# A helical minibinder against a Microvirus nonstructural protein

The starting design is a 68-residue minibinder that lays its first and third helices against a nonstructural protein from Microvirus sp. Nothing here is measured: all structures and binding outcomes are computational predictions.

Target: MKKLYAIIDTASTLIIGGVHVFAHDAAAIRFFGDLVGDPQTMMGRHPNDHNLLALASLDEETGELLTDGCPSVVVTGAALKASQQQAQEQAERSNG

Starting design: SSESRREFIRLQLEALTEMLNSDDPEAAYERAFAKAAATLPDMSRETIDRRFSAVLEIFRKNREFRQQ

The predicted pose of the binder on its target:
Amino acid sequence: MKKLYAIIDTASTLIIGGVHVFAHDAAAIRFFGDLVGDPQTMMGRHPNDHNLLALASLDEETGELLTDGCPSVVVTGAALKASQQQAQEQAERSNG
Amino acid sequence: SSESRREFIRLQLEALTEMLNSDDPEAAYERAFAKAAATLPDMSRETIDRRFSAVLEIFRKNREFRQQ
């Protein structure tokens, strides 16, 4: 069982990039977090305008798409950016 | 068959992507359906219709969710 994810631009309500398939939310969060932390991306420049959504589950054995519990916000760009900034501040204090 | 199943999964994901990125999702859906019918002649139209109705449901639920 895998899940389908997309990054949505909350201002336009359009997705950015495409539909992504990951085995679990943690992998999708890592993927999205790398984009949020990259200032060369729209997600990095405007984290408050992007959310990671789970769209459906995929049963690869049958090819069936299942919508139970979806769509849902897995994590917001704002929350990830705040978490990254907090981690950076903690690291600076520990090195200080 | 496992080959047909994998190809159909790919076609469903492609359809969903096109619909979510399109100014005319109905046209995107019709194009994706026609491509699936042409690509998978051994799969019945009923099966394609049933599976692609799931793609429509995901699209509609996502659209409604985003409007909130």
């Amino acid at each position: 069982m895998k899940k389908l994810y997309a990054i949505i631009d909350t201002a336009s309500t359009l997705i950015i990039g495409g539909v992504h398939v990951f085995a679990h939310d943690a992998a999708a969060i890592r993927f999205f977090g790398d984009l949020v932390g990259d200032p060369q991306t729209m997600m990095g420049r405007h984290p408050n305008d992007h959310n990671l959504l789970a769209l459906a589950s995929l049963d690869e054995e049958t090819g069936e798409l299942l919508t139970d519990g979806c769509p849902s916000v897995v994590v917001t760009g704002a929350a990830l950016k705040a978490s990254q900034q907090q981690a950076q501040e903690q690291a600076e204090r520990s090195n200080g | 068959s496992s080959e047909s199943r994998r190809e159909f999964i790919r076609l469903q994901l492609e359809a969903l992507t096109e619909m979510l990125n399109s100014d005319d999702p109905e046209a995107a859906y019709e194009r994706a359906f026609a491509k699936a019918a042409a690509t998978l002649p051994d799969m019945s139209r009923e099966t394609i219709d049933r599976r692609f109705s799931a793609v429509l449901e995901i699209f509609r639920k996502n659209r409604e969710f985003r409007q909130q």

On helix 1, binder I9, Q12, L13, L16 and L20 meet a largely hydrophobic surface that includes target L58, L65, L4, V19 and I15. On helix 3, binder I58 rests on target A56 and L65, while binder F65 and R66 cover neighbouring patches. Every substitution below is made in the binder, on the current lead.

## Y29N

Y29, on helix 2, has no lasting contact with the target. The Y29N variant is predicted to bind more strongly than the starting design, and it becomes the current lead. N29 also stays clear of the target, so the contacts leave this gain unexplained.

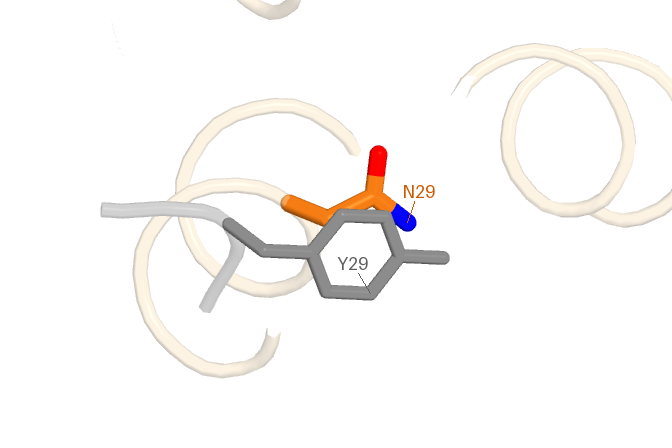
Y29N has no target residue near enough to draw; close-ups show the old side chain in gray, the new in orange and target residues in blue. Here and below, any dashes link polar atoms that lie close in one sampled model; the text goes by what most predictions agree on, which may be fewer bonds.

## T17F + L20K + R51N

On helix 1, T17 grazes target G18 and V19, and L20 lies against target I15. On helix 3, R51 touches target E64 and hydrogen-bonds to the backbone of target T62. With these substitutions, the binder is expected to bind far less avidly. No reliable bound arrangement emerges. Added bulk, a charge beside a hydrophobic residue and a lost hydrogen bond are all plausible causes.

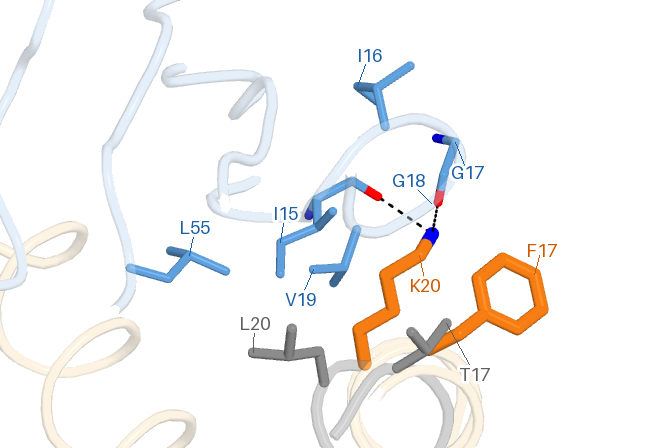
L20K and T17F are shown with target I15, G18, V19 and L55.

## L13F

L13, midway along helix 1, rests on target L4. For predicted binding, L13F is severely detrimental. The ring keeps target L4 and also reaches target V21, but added contact need not mean a better fit. Phenylalanine is probably too bulky for the helix to settle properly.

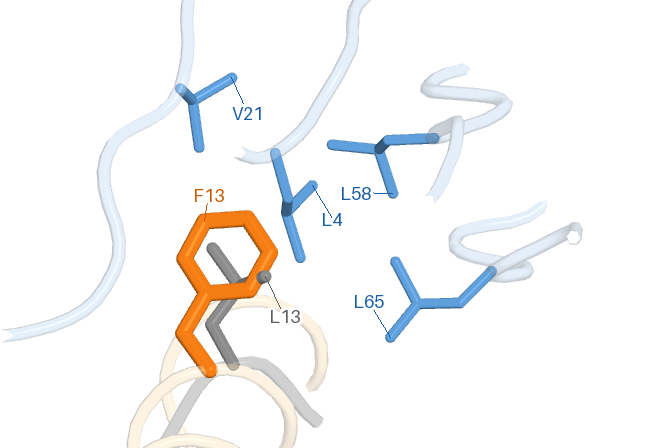
L13F is shown with target L4, V21, L58 and L65.

## N21D + R51D + R66E

N21 brushes target I15, and R51 engages target T62 and E64. R66 lies on target I8 and L53 and hydrogen-bonds to the backbone of target T13. The three substitutions sharply weaken predicted affinity.

D21 and D51 only skim the target, E66 touches target I8 and T13, and both arginine hydrogen bonds disappear. Binder N62 also loses its hold on target L55 and P71. Repulsion from the acidic target loop beside E64 may contribute, although no substitution is tested alone.

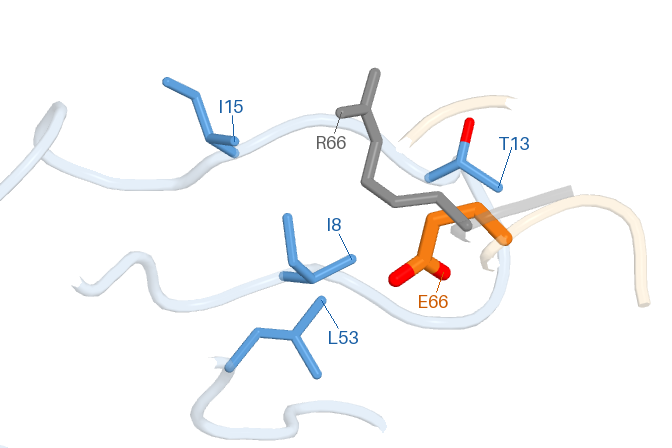
R66E is shown with target I8, T13, I15 and L53.

## F65A

F65, late in helix 3, spreads over target L53, P71, S72 and V73. In the F65A variant, the modelled association is much weaker than in the current lead. Alanine retains only target P71, which binder K61 now touches too. A methyl group apparently leaves too much of this broad patch uncovered.

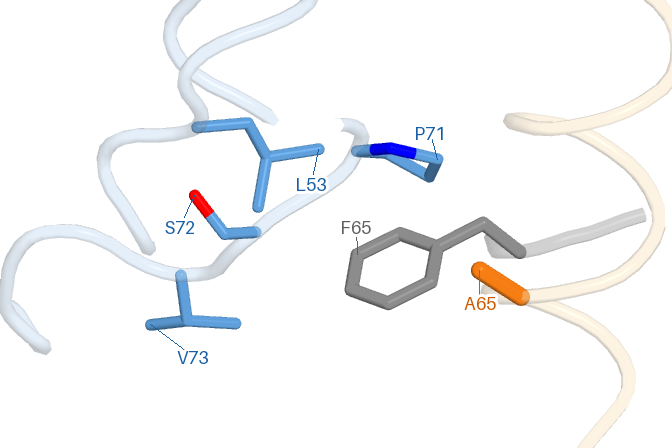
F65A is shown with target L53, P71, S72 and V73.

## L20I

L20 sits against target I15. Carrying L20I, the modelled complex appears less stable than the current lead. Isoleucine keeps that contact and helix 1 gains others, but binder N62 lets go of target L55 and P71. Branching next to the backbone may shift how the helices sit, even though side-chain size is unchanged.

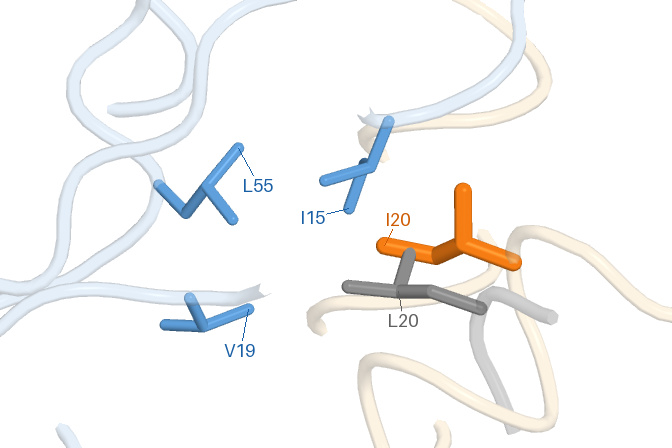
L20I is shown with target I15, V19 and L55.

## L16Q

L16, on helix 1, only lightly touches target L4 and L55. The L16Q variant is predicted to bind far more weakly than the current lead. The model finds no convincing placement for it. An amide may be poorly tolerated in these nonpolar surroundings, or the leucine may support the binder's own fold.

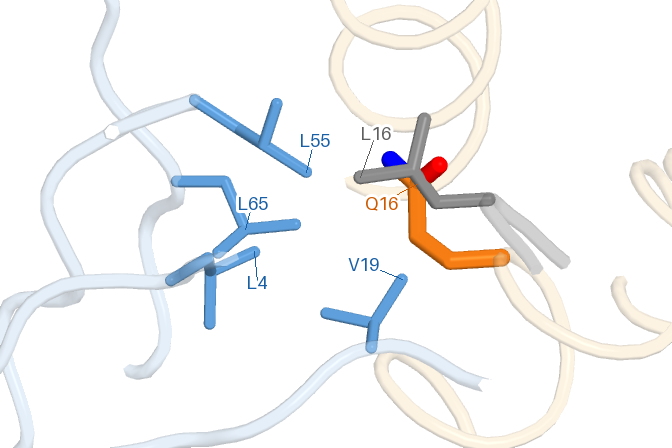
L16Q is shown with target L4, V19, L55 and L65.

## N62V

N62, on helix 3, touches target L55 and P71 and hydrogen-bonds to the backbone of that leucine. With N62V, the binder is expected to bind much as before, so the current lead stays. Valine keeps both packing partners without the hydrogen bond. Nonpolar contact, along with new contacts from binder T17 and N21, may offset the loss.

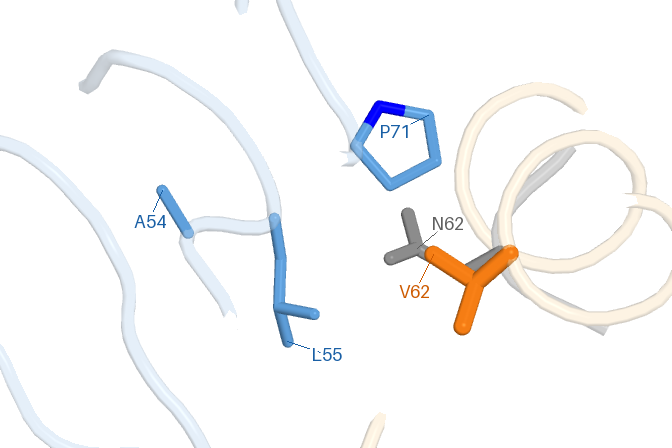
N62V is shown with target A54, L55 and P71.

## F8Q

F8, on helix 1, makes no persistent target contact. As far as predicted binding goes, F8Q is essentially neutral and is not kept. Glutamine adds a hydrogen bond to the backbone of target G63. At the rim of an interface, such a bond probably does little more than replace one to water.

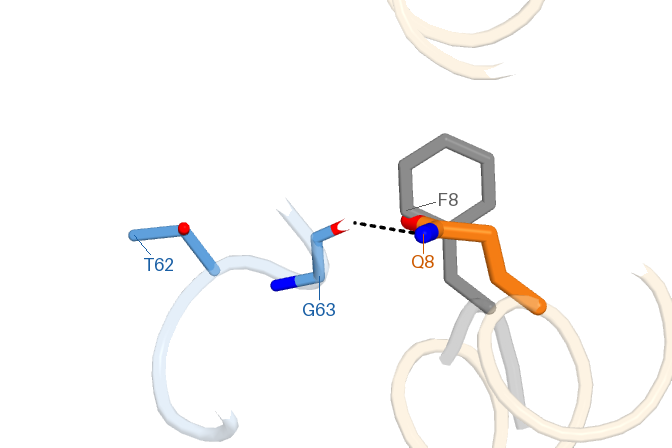
F8Q is shown with target T62 and G63.

## R66M

R66, near the end of helix 3, covers target I8 and L53 while bonding to the backbone of target T13. R66M improves predicted affinity and joins Y29N in the current lead.

Methionine keeps both hydrophobic contacts, and binder R63 takes over the backbone hydrogen bond. A flexible, uncharged chain probably suits this greasy patch better than a charged one, a reading consistent with the earlier variant containing R66E.

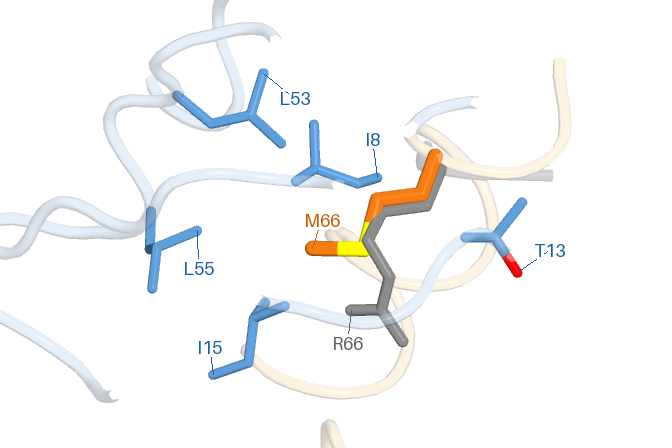
R66M is shown with target I8, T13, I15, L53 and L55.

## N21Q + N62Q + F65W

N21 touches target I15, N62 holds target L55 and P71, and F65 spans target L53, P71, S72 and V73. In this variant, the computed association is far weaker than in the current lead.

Q21 gains a hydrogen bond to the backbone of target G17, but Q62 makes only glancing contacts. W65 loses target S72, and binder M66 loses target L53. Enlarging two residues a helical turn apart may crowd this region, though their effects cannot be separated.

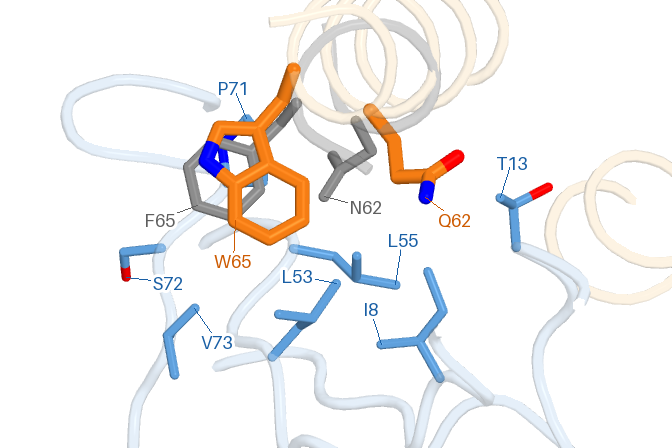
F65W and N62Q are shown with target T13, L53, L55, P71, S72 and V73.

## R50G + K61E + F65L

All three sites are on helix 3. R50 has no regular target partner, K61 leans on target T67, and F65 covers the patch around target P71. Carrying these substitutions, the modelled complex appears about as stable as the current lead, which is retained.

G50 makes no steady contact, E61 moves to target P71, and L65 keeps target P71 and S72. Leucine seems to supply enough cover in this combination, although its companions could mask a cost.

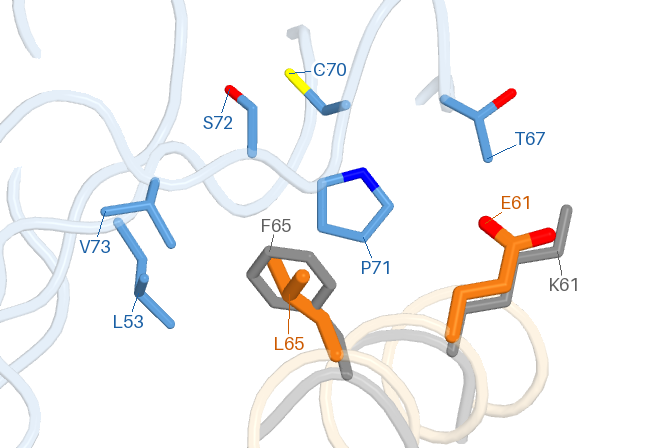
F65L and K61E are shown with target L53, T67, P71, S72 and V73.

## N21H

N21, toward the end of helix 1, rests on target I15. The N21H variant is predicted to bind on par with the current lead and is set aside. Histidine keeps that contact and adds a hydrogen bond to the backbone of target G17. Here too, a peripheral hydrogen bond seems to bring little by itself.

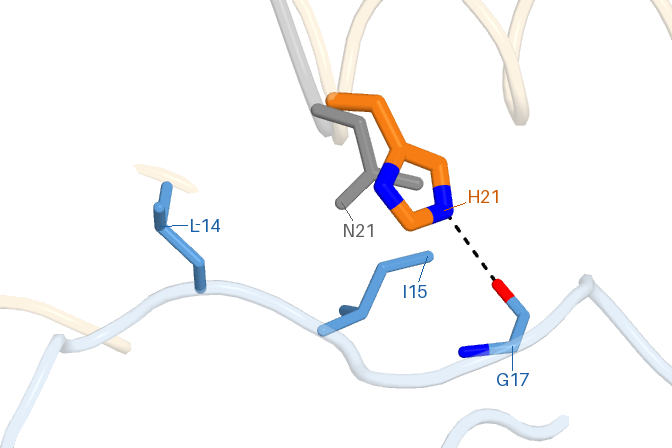
N21H is shown with target L14, I15 and G17.

## L13V + N21H + K61A

In the current lead, L13 contacts target L4 and V21, N21 target I15, and K61 target T67. With these substitutions, the binder is expected to bind more avidly, and all three are carried forward.

V13 packs against target L4 and V19, and binder T17 now rests on target V19 too. H21 again bonds to the backbone of target G17, while A61 only grazes target P71. A smaller residue at 13 may let helix 1 seat better. Since N21H alone is neutral, the gain probably involves L13V, K61A or the combination.

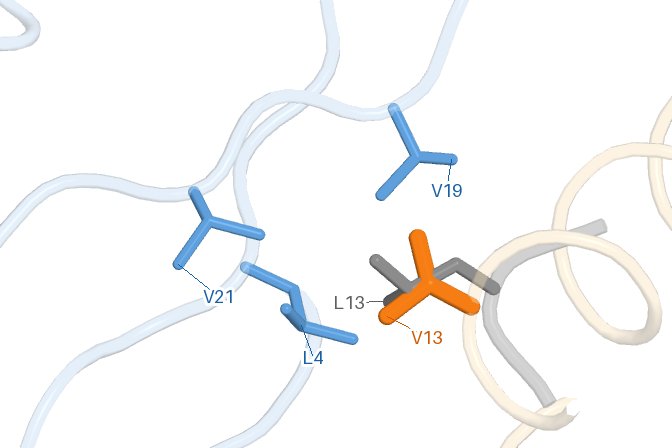
L13V is shown with target L4, V19 and V21.

## L20Q

L20 still lies on target I15. For predicted binding, L20Q is roughly neutral, and leucine is retained. Glutamine preserves the contact, presumably through its methylene groups, while binder N62 loses target P71. Taken with L20I, this suggests that shape matters more here than hydrophobicity.

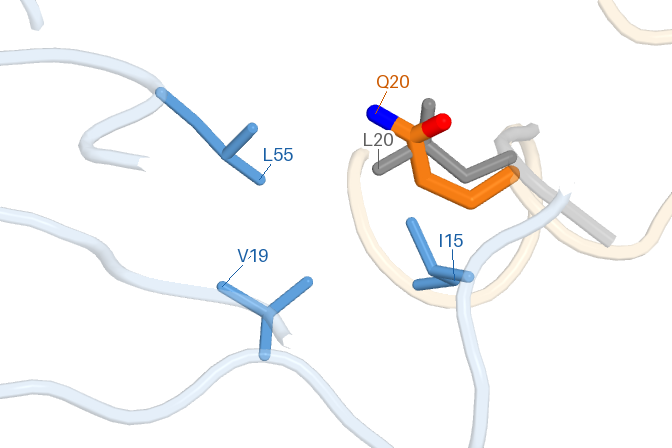
L20Q is shown with target I15, V19 and L55.

## I9H + V13I + F65L

On helix 1, I9 touches target L58, E60 and G63, and V13 touches target L4 and V19. F65 covers target P71, S72 and V73. Together, the substitutions greatly weaken predicted affinity.

H9 gains a hydrogen bond to the backbone of target G63 but leaves target L58. I13 keeps the same partners, and L65 gives up target V73. Binder R5 loses its hold on target E60 and E61, and binder R63 loses a bond to target T13. F65L is tolerated in another combination, so suspicion falls on helix 1, without proof.

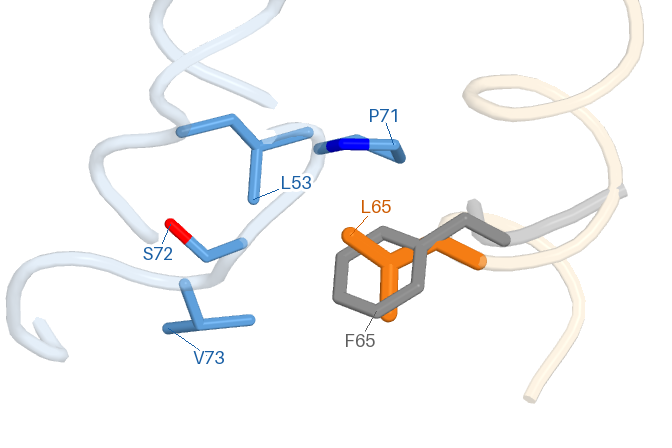
F65L is shown with target L53, P71, S72 and V73.

## V13A

V13 fits against target L4 and V19. In the V13A variant, the modelled association is weaker than in the current lead. Alanine loses target L4 and merely brushes target V19 and V21, while the salt bridge between binder R51 and target E64 disappears. It probably underfills a site that phenylalanine overfills.

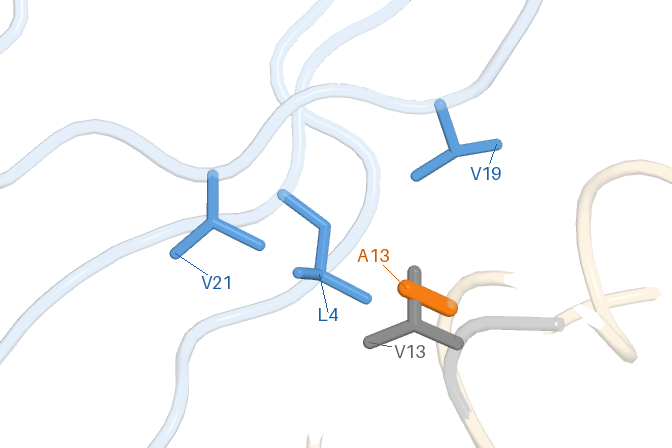
V13A is shown with target L4, V19 and V21.

## The final design and the target's preferences

The best design carries L13V + N21H + Y29N + K61A + R66M. It is predicted to bind far better than the starting design, with a confidently modelled interface.

Final design: SSESRREFIRLQVEALTEMLHSDDPEAANERAFAKAAATLPDMSRETIDRRFSAVLEIFRANREFMQQ

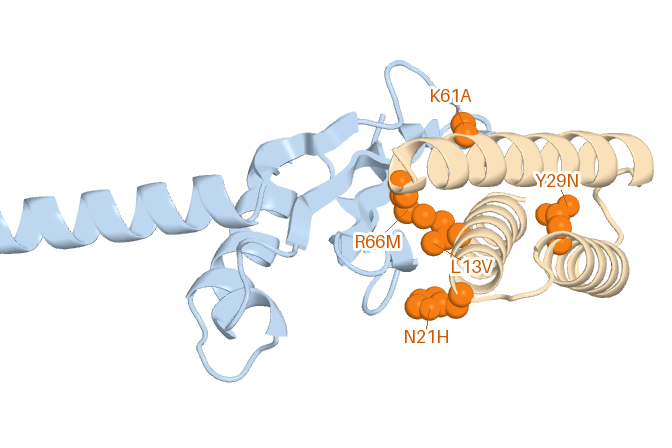
The final complex shows the target in pale blue, the binder in pale orange and side chains that differ from the start as orange spheres.

The predictions favor well-fitted hydrophobic residues on both contacting helices. On helix 1, these are isoleucine at 9 against target L58, a medium aliphatic residue such as valine at 13 against target L4 and V19, and leucine at 16. Position 20 accepts leucine or glutamine. On helix 3, they favor phenylalanine at 65 over target P71, S72 and V73, and methionine at 66 against target I8, I15 and L53. Binder I58, never varied, packs between target A56, L65 and L66.

Around this core, the favored design keeps asparagine at 62, where valine also serves. Binder R5 and R51 engage the target's acidic stretch from E60 to E64, and binder R63 bonds to target T13. Extra hydrogen bonds at the rim bring no clear predicted gain alone. The predictions argue against phenylalanine or alanine at 13, glutamine at 16, isoleucine at 20 and alanine at 65, and more tentatively against acidic residues at 51 and 66 or enlarging 62 and 65 together.